# What Does This GyrI-like Domain Ask of a Nanobody?

The target is the GyrI-like small molecule binding domain-containing protein from an Actinomycetota bacterium, and its sequence here may be one domain of it: MVIPAGNYLEVTHEGPISNLAPSYGEAYGVVFPQSGADLRGGPHLELYDAMLNPNADDYKMGILIPVK

The binder is a nanobody, with residues numbered sequentially along the chain shown: QVQLVESGGGSVQAGGSLRLSCAASGTTDLNYGAGWFRQAPGKEREGVAALDAGRGIKYYADSVKGRFTVSLDNAKNTVYLQMNSLKPEDTALYYCAASDSFRPLFKDPDGIDYWGQGTQVTVSA

Every structure and every binding outcome below is computed, not measured in a laboratory.

## L51->F, G56->Y, F102->H

What happens if two CDR2 residues and one CDR3 residue change together? In the parent, the starting design, L51 only grazes the target's Y48, and G56 pairs with Y48 backbone to backbone. F102, in CDR3, lightly meets the target's M1 and V2. The replacements put aromatic rings at 51 and 56 and a more polar ring at 102.

Prediction: the candidate is strongly disfavored by the calculation, and the parent stays. The model cannot place it reliably, so its new contacts cannot be read. One possible reason is bulk at 56, where glycine has no side chain to accommodate, but the three replacements are not separated.

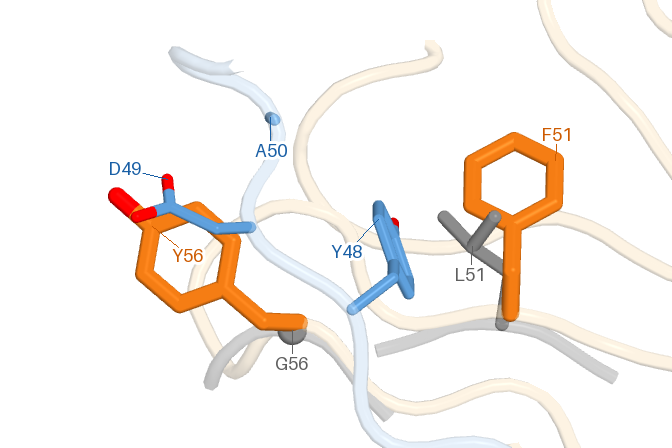
Close-up of G56->Y and L51->F near the target's Y48, D49 and A50, with old side chains gray, new ones orange and target residues blue. Here and below, any dashes link polar atoms that lie close in one sampled model; the text goes by what most predictions agree on, which may be fewer bonds.

## G56->D, K58->H, K107->R

Can CDR2 take an acid at 56 and histidine at 58, while CDR3 swaps one basic residue for another? In the parent, G56 holds its backbone hydrogen bond with the target's Y48. K58 pairs with the backbone of the target's E46 and lies against Y48, and K107 makes slight contact with G42 and P43.

Prediction: this one comes out far behind, and the parent is kept. No trustworthy pose emerges. Histidine is usually mostly uncharged, so it may suit the neighborhood of acidic E46 less well than lysine, though D56 or R107 could also matter.

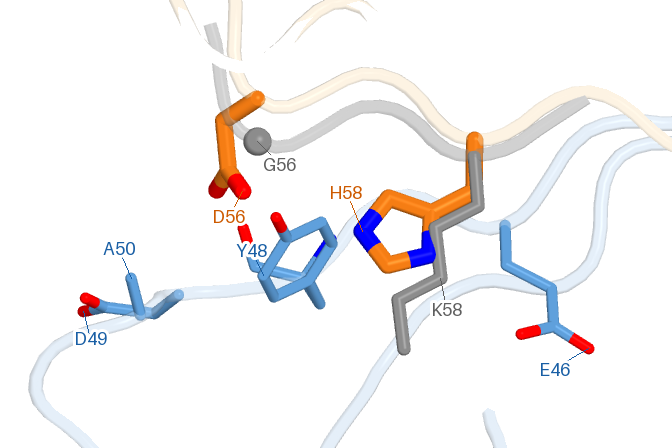
K58->H and G56->D, laid onto the parent's pose, with the target's E46, Y48, D49 and A50.

## R55->T, G56->L, F102->I

Would smaller or greasier side chains serve better along this edge? R55, in CDR2, rests on the target's M1; G56 makes the backbone bond to Y48; F102 skims M1 and V2. Threonine shortens 55, leucine adds a side chain at 56, and isoleucine removes the ring at 102.

Prediction: the trio is expected to hurt badly, so nothing is carried forward. The binding arrangement is too uncertain to list new contacts. Leucine's added bulk at 56 is a plausible problem, but not an isolated one.

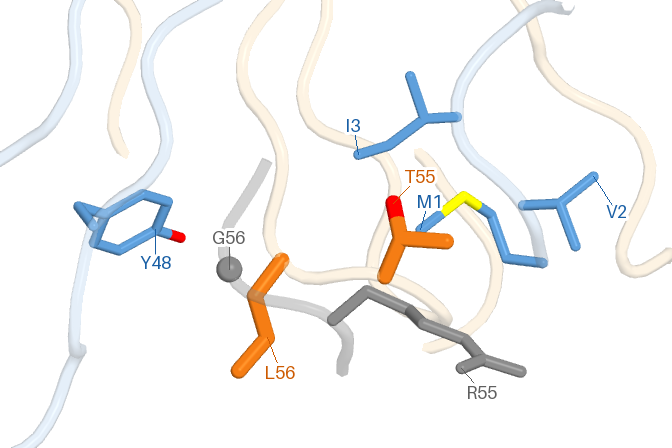
G56->L and R55->T, laid onto the parent's pose, with the target's M1, V2, I3 and Y48.

## R55->W, I57->E, F102->V

What if a large ring replaces the arginine at 55 and a charge replaces the greasy residue at 57? The parent's R55 sits on the target's M1. I57, also in CDR2, nestles among M1, I3 and L47, all hydrophobic. F102 has only light contact with M1 and V2, and valine makes it smaller.

Prediction: the candidate is far inferior by the score, and the parent survives. The model offers no dependable placement. Glutamate's negative charge is probably a poor match for the hydrophobic residues around 57, although the other two replacements may contribute.

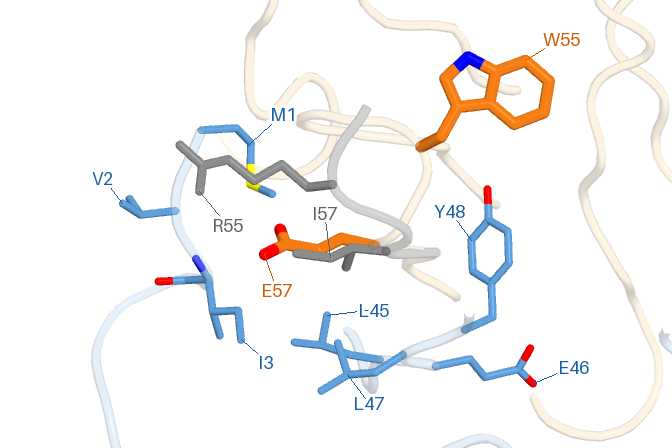
I57->E and R55->W, laid onto the parent's pose, with the target's M1, V2, I3, L45, E46, L47 and Y48.

## R55->Y, Y59->F, F106->L

How much does a single hydroxyl matter? Y59, at the end of CDR2, lies against the target's P4, P43 and L45, and phenylalanine keeps its ring but drops the hydroxyl. Meanwhile R55 leaves M1's side for tyrosine, and F106, the CDR3 residue resting on P43, becomes leucine.

Prediction: the set is predicted to destabilize the complex by a large margin, leaving the parent in place. Its pose is unresolved. Losing a polar group at 59 and an aromatic ring at 106 may both cost something, but this test cannot divide the blame.

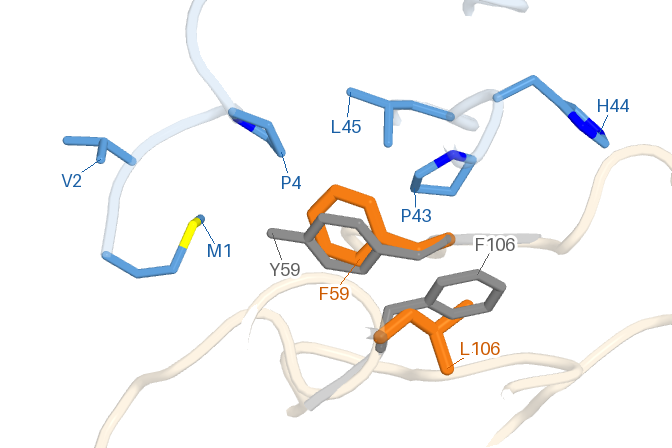
Y59->F and F106->L, laid onto the parent's pose, with the target's M1, V2, P4, P43, H44 and L45.

## G56->Y, I57->V, F106->I

Does a gentle trim at 57 work alongside a large addition next door? I57 touches the target's M1, I3 and L47, and valine is only slightly smaller. G56 supplies the backbone bond to Y48 and now gains a tyrosine side chain. F106 loses its ring over P43.

Prediction: the calculation strongly disfavors the combination, and the parent remains. No settled pose is available to explain why. Tyrosine's size at 56 is a likelier suspect than the modest change at 57, but that is an inference.

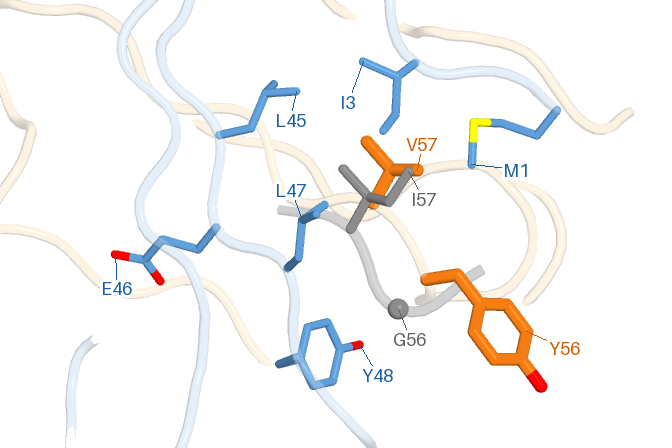
I57->V and G56->Y, laid onto the parent's pose, with the target's M1, I3, L45, E46, L47 and Y48.

## I57->V, K58->R

What if the same trim at 57 is paired with a different basic residue at 58? I57 still begins against M1, I3 and L47. K58 begins with its backbone bond to the target's E46 and its contact with Y48; arginine keeps the positive charge on a larger side chain.

Prediction: the pair comes out far ahead, and both replacements are carried forward in the new parent. V57 now meets V2 and L47. R58 keeps the backbone bond and the Y48 contact, and adds a salt bridge with E46. Nearby, the binder's D62 gains a hydrogen bond to H44 and K65 touches H44, while Y60 loses some of its contact there. The opposite charges of R58 and E46 offer a likely reason, though V57 changes too.

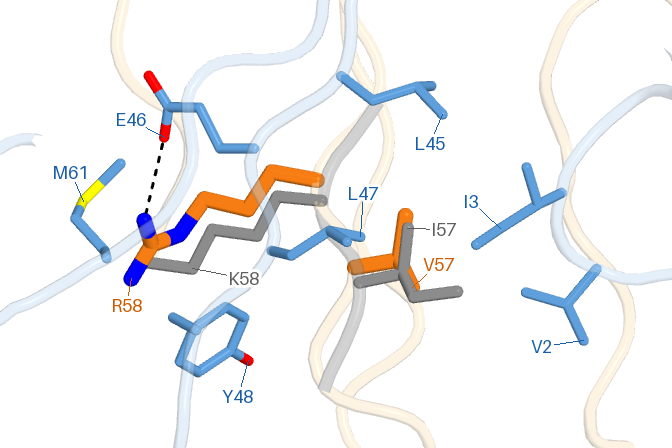
I57->V and K58->R with the target's V2, I3, L45, E46, L47, Y48 and M61.

## G56->W, V57->H, R58->W

Can aromatic rings take over this whole stretch of CDR2? In the new parent, G56 bonds to Y48 through the backbone, V57 sits on V2 and L47, and R58 holds its salt bridge with the target's E46. Tryptophan, histidine and tryptophan replace them.

Prediction: this is expected to hurt severely, and the parent is unchanged. The modelled complex has no dependable arrangement. Tryptophan cannot supply the positive charge that R58 offers E46, a probable loss alongside the extra bulk at 56.

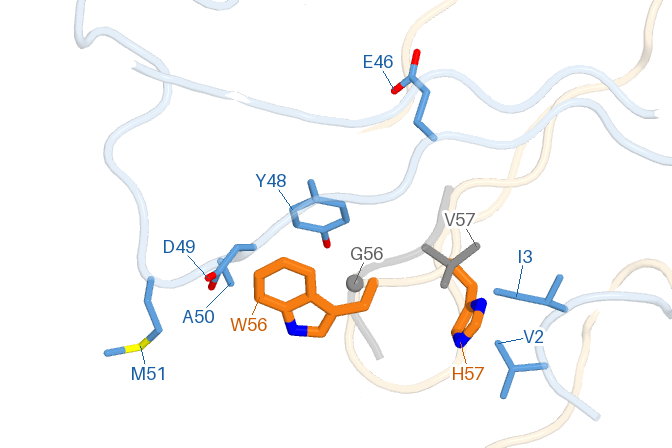
G56->W and V57->H, laid onto the parent's pose, with the target's V2, I3, E46, Y48, D49, A50 and M51.

## G56->L, Y59->H

Is a smaller, more polar ring enough at 59? In this parent, the Y59 side chain hydrogen-bonds to the backbone of the target's V2 and also covers V2, P43 and L45. G56 keeps its backbone link to Y48 as leucine comes in.

Prediction: the candidate falls far behind, so neither replacement is kept. Its contacts cannot be judged with confidence. Histidine offers less hydrophobic surface to the proline and leucine than tyrosine does, which may hurt, but L56 arrives at the same time.

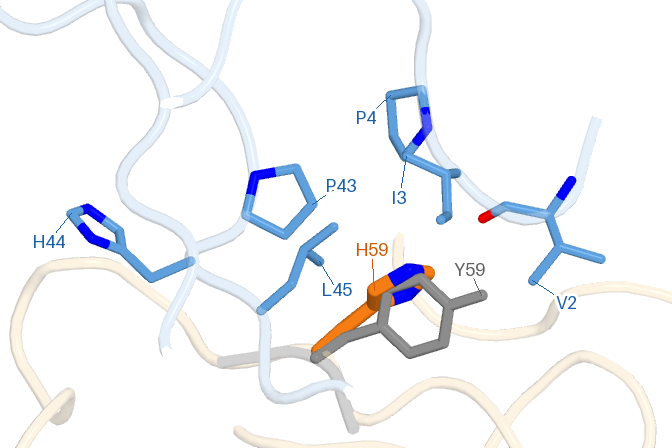
Y59->H, laid onto the parent's pose, with the target's V2, I3, P4, P43, H44 and L45.

## R58->S, Y59->H

What if 56 is left alone and the arginine beside 59 shrinks instead? R58 bridges to the acidic E46 and lies against Y48. Y59 bonds to V2's backbone and covers V2, P43 and L45. Serine is small and uncharged, and histidine returns at 59.

Prediction: the calculation again disfavors the candidate heavily, and the parent holds. The model does not settle on an interface. Serine has no charge with which to answer E46, a reasonable partial explanation, with H59 a second possible cause.

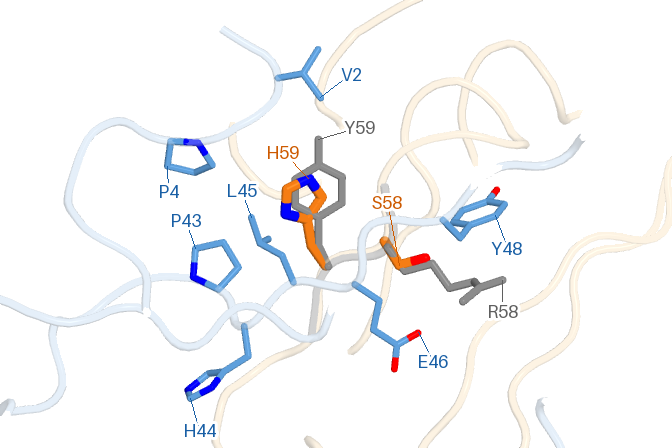
Y59->H and R58->S, laid onto the parent's pose, with the target's V2, P4, P43, H44, L45, E46 and Y48.

## Y32->H, G54->D, R55->E

Now consider residues at the margin. Y32 in CDR1 and G54 in CDR2 have no steady contact with the target, while R55 rests on V2. What follows when they become histidine, aspartate and glutamate, the last reversing a charge?

Prediction: the candidate is clearly favored, and all three replacements join the parent. E55 still sits on V2, and H32 and D54 still lack steady contacts. F102 now leans on V2, while L51 loses its contact with Y48 and D62 its packing, though not its hydrogen bond, at H44. These mixed changes do not really explain the gain, nor show which replacement supplies it.

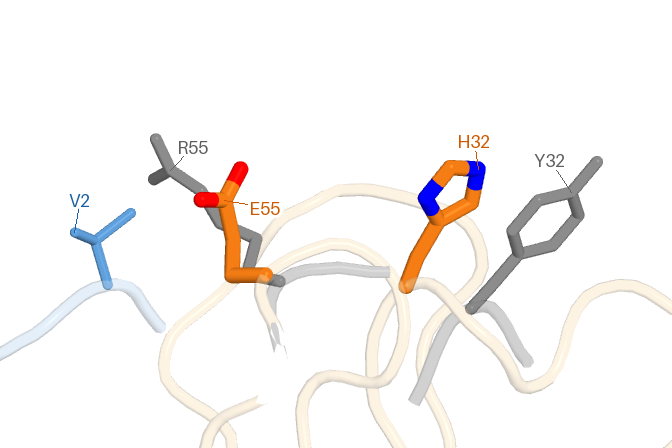
R55->E and Y32->H with the target's V2.

## R58->Y, P104->E

Could tyrosine do arginine's job at 58? The parent's R58 has a backbone bond and a salt bridge with E46, and touches Y48. P104, in CDR3, has no steady target contact before it becomes glutamate.

Prediction: the pair is predicted to destabilize the complex greatly, and the parent stays. No firm pose supports a contact list. Tyrosine lacks the positive charge that pairs with E46, which probably matters, although E104 is not ruled out.

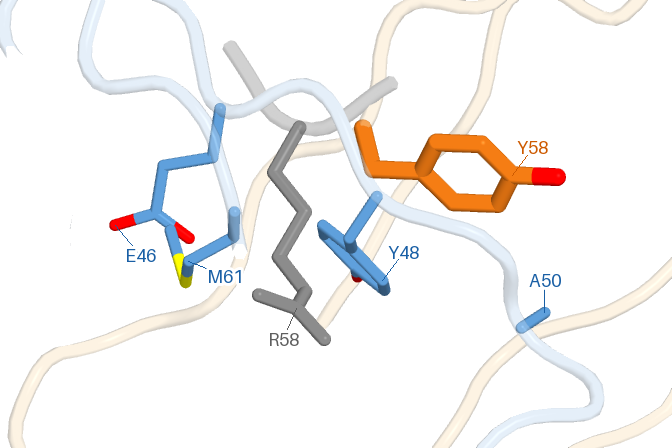
R58->Y with the target's E46, Y48, A50 and M61.

## E55->F, Y59->E

What if the acid moves, in effect, from 55 to 59? E55 lies against the target's V2 and gives way to a hydrophobic ring. Y59 bonds to V2's backbone and covers P43 and L45, and glutamate takes its place.

Prediction: the candidate is far inferior by the score, so the parent is retained. This time the contacts can be read. F55 reaches both M1 and V2, and K65 gains Y24. E59 still touches P43 and L45 but loses the hydrogen bond to V2. That lost bond, with a charge now set against hydrophobic neighbors, may outweigh the gains.

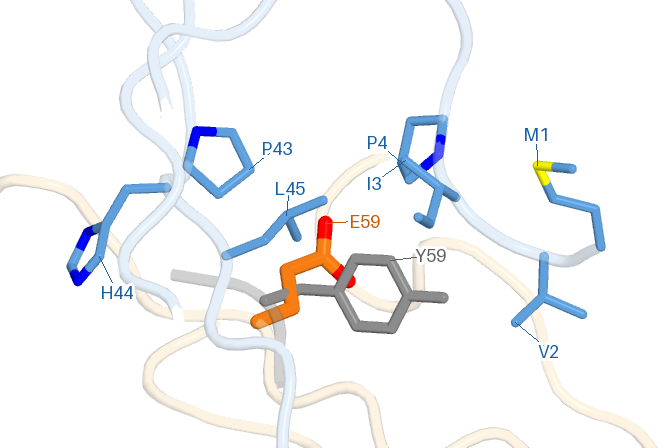
Y59->E with the target's M1, V2, I3, P4, P43, H44 and L45.

## R58->K, R103->I

Is any positive charge enough at 58? R58 has its salt bridge and backbone bond with E46, plus contact with Y48. Lysine is also positive. R103, in CDR3, touches nothing steadily and becomes isoleucine.

Prediction: the candidate comes out plainly behind, though not by the widest of margins, and the parent stands. K58 keeps the backbone bond and Y48 but shows no salt bridge. Y60 gains contact with H44 as D62 loses its hydrogen bond there, and K65 shifts from H44 to Y24. The missing salt bridge is the likeliest reason, with I103 an unresolved second change.

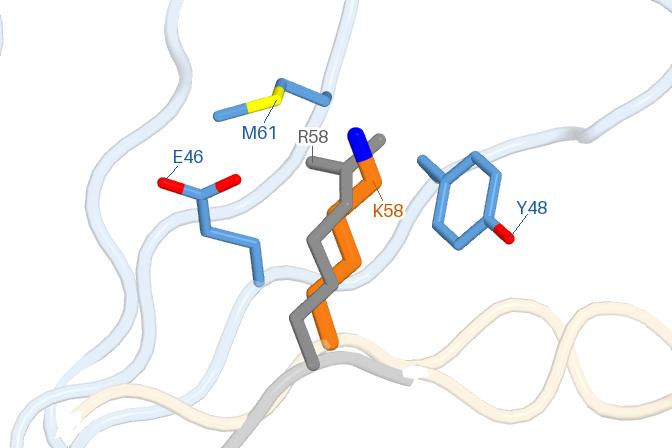
R58->K with the target's E46, Y48 and M61.

## G56->D, Y59->F

Can 56 carry an acid if 59 remains aromatic? G56 has only its backbone bond to Y48. Y59 makes its side-chain bond to V2's backbone and covers P43 and L45; phenylalanine cannot make that bond.

Prediction: the pair is expected to hurt a great deal, and the parent is kept. D56 retains the backbone bond and touches Y48, but sits near the target's D49, also negative. F59 reaches M1 and I3 as well as P43 and L45. D52 and Y60 gain hydrogen bonds to M1 and H44, while D62 loses its own to H44. Repulsion between like charges and the lost V2 bond are both plausible costs.

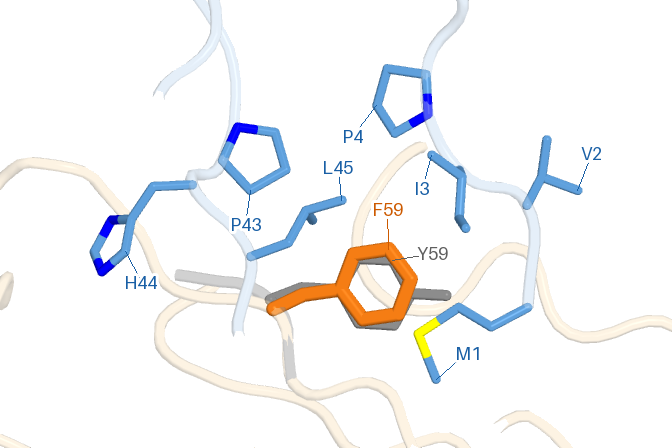
Y59->F with the target's M1, V2, I3, P4, P43, H44 and L45.

## G56->L, P104->W

Does more hydrophobic contact help by itself? G56 again starts with its backbone bond to Y48, and P104 with no steady contact. Leucine and tryptophan both add greasy surface.

Prediction: the candidate lands far behind, and the parent is untouched. Yet L56 keeps the backbone bond and touches Y48, and W104 reaches P4 and P43. The listed contacts therefore do not explain the result; added bulk may carry a cost they do not show.

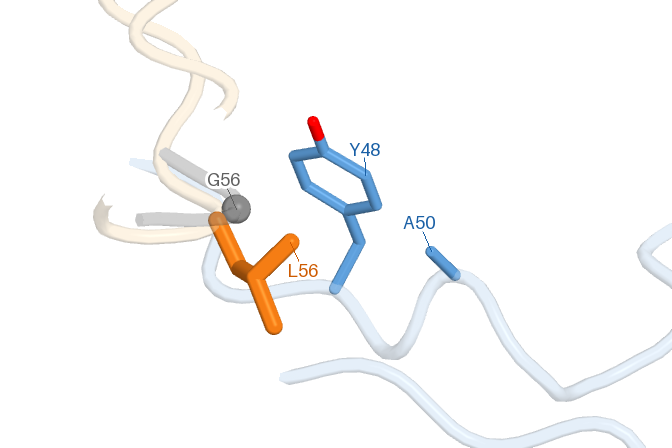
G56->L with the target's Y48 and A50.

## Y59->H, P104->V, F106->L

What if both aromatic residues facing P43 are replaced? Y59 bonds to V2's backbone and covers P43 and L45, F106 rests on P43, and P104 has no steady contact.

Prediction: the calculation disfavors this strongly, so the parent is not replaced. H59 still meets P43 and L45 but loses the V2 bond. L106 moves from P43 to P4, and V104 remains without steady contact. The lost bond at 59 is a likely cost, while the share due to L106 stays unknown.

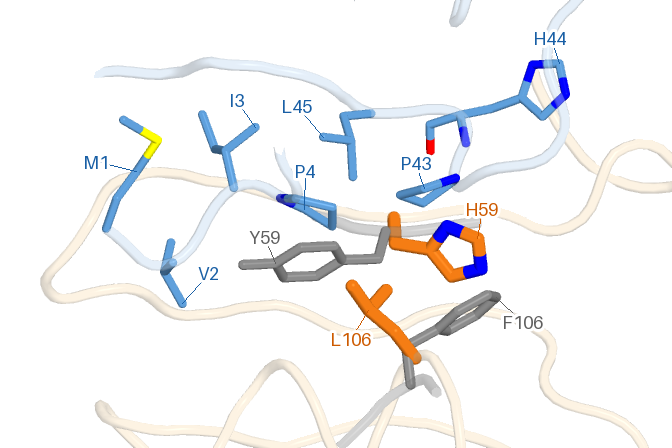
Y59->H and F106->L with the target's M1, V2, I3, P4, P43, H44 and L45.

## What the target wants

The overall best design is the last parent, which carries Y32->H, G54->D, R55->E, I57->V and K58->R and is predicted to be far superior to the start: QVQLVESGGGSVQAGGSLRLSCAASGTTDLNHGAGWFRQAPGKEREGVAALDADEGVRYYADSVKGRFTVSLDNAKNTVYLQMNSLKPEDTALYYCAASDSFRPLFKDPDGIDYWGQGTQVTVSA

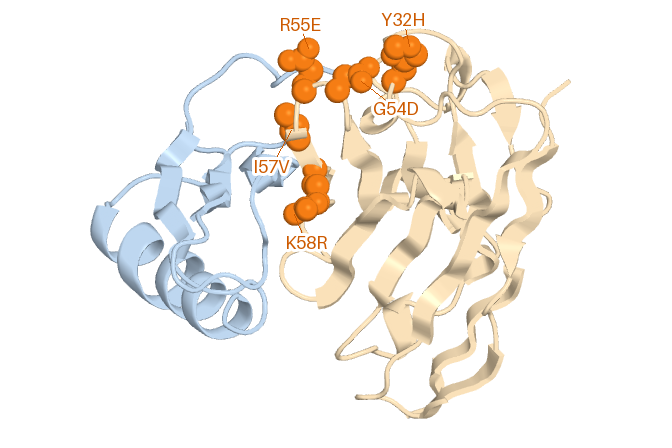
The whole final complex, target pale blue and binder pale orange, with the side chains that differ from the start as orange spheres.

The predictions favor a binder that lays the end of CDR2 along the target's strand residues 44 to 48, with CDR3 adding contacts at the edge. At 56, they favor glycine: tyrosine, aspartate, leucine and tryptophan all fare badly, even where the backbone bond to Y48 survives, though always beside other changes. At 57, a compact hydrophobic residue such as valine suits L47, while candidates with glutamate or histidine there do poorly.

At 58, arginine is the clearest preference, since its positive charge meets E46. Lysine is the nearest substitute, but its candidate still falls behind; histidine, tryptophan, serine and tyrosine appear only in candidates that fall much further. At 59, tyrosine combines a ring over P43 and L45 with a hydrogen bond to V2's backbone. Phenylalanine, histidine and glutamate each appear only in losing sets, and wherever their contacts can be read, that bond is gone.

At 55, glutamate is compatible with the best design, but its own contribution is unproven. Phenylalanine at 102 and 106 touches V2 and P43, and no set replacing either one is favored, though neither is tested alone. Y60, D62 and K65 also support the interface, mostly around H44, and are never varied. The predictions advise against bulk or acid at 56, loss of positive charge at 58, and loss of tyrosine's hydroxyl at 59. They also caution that extra contacts alone do not promise a better design.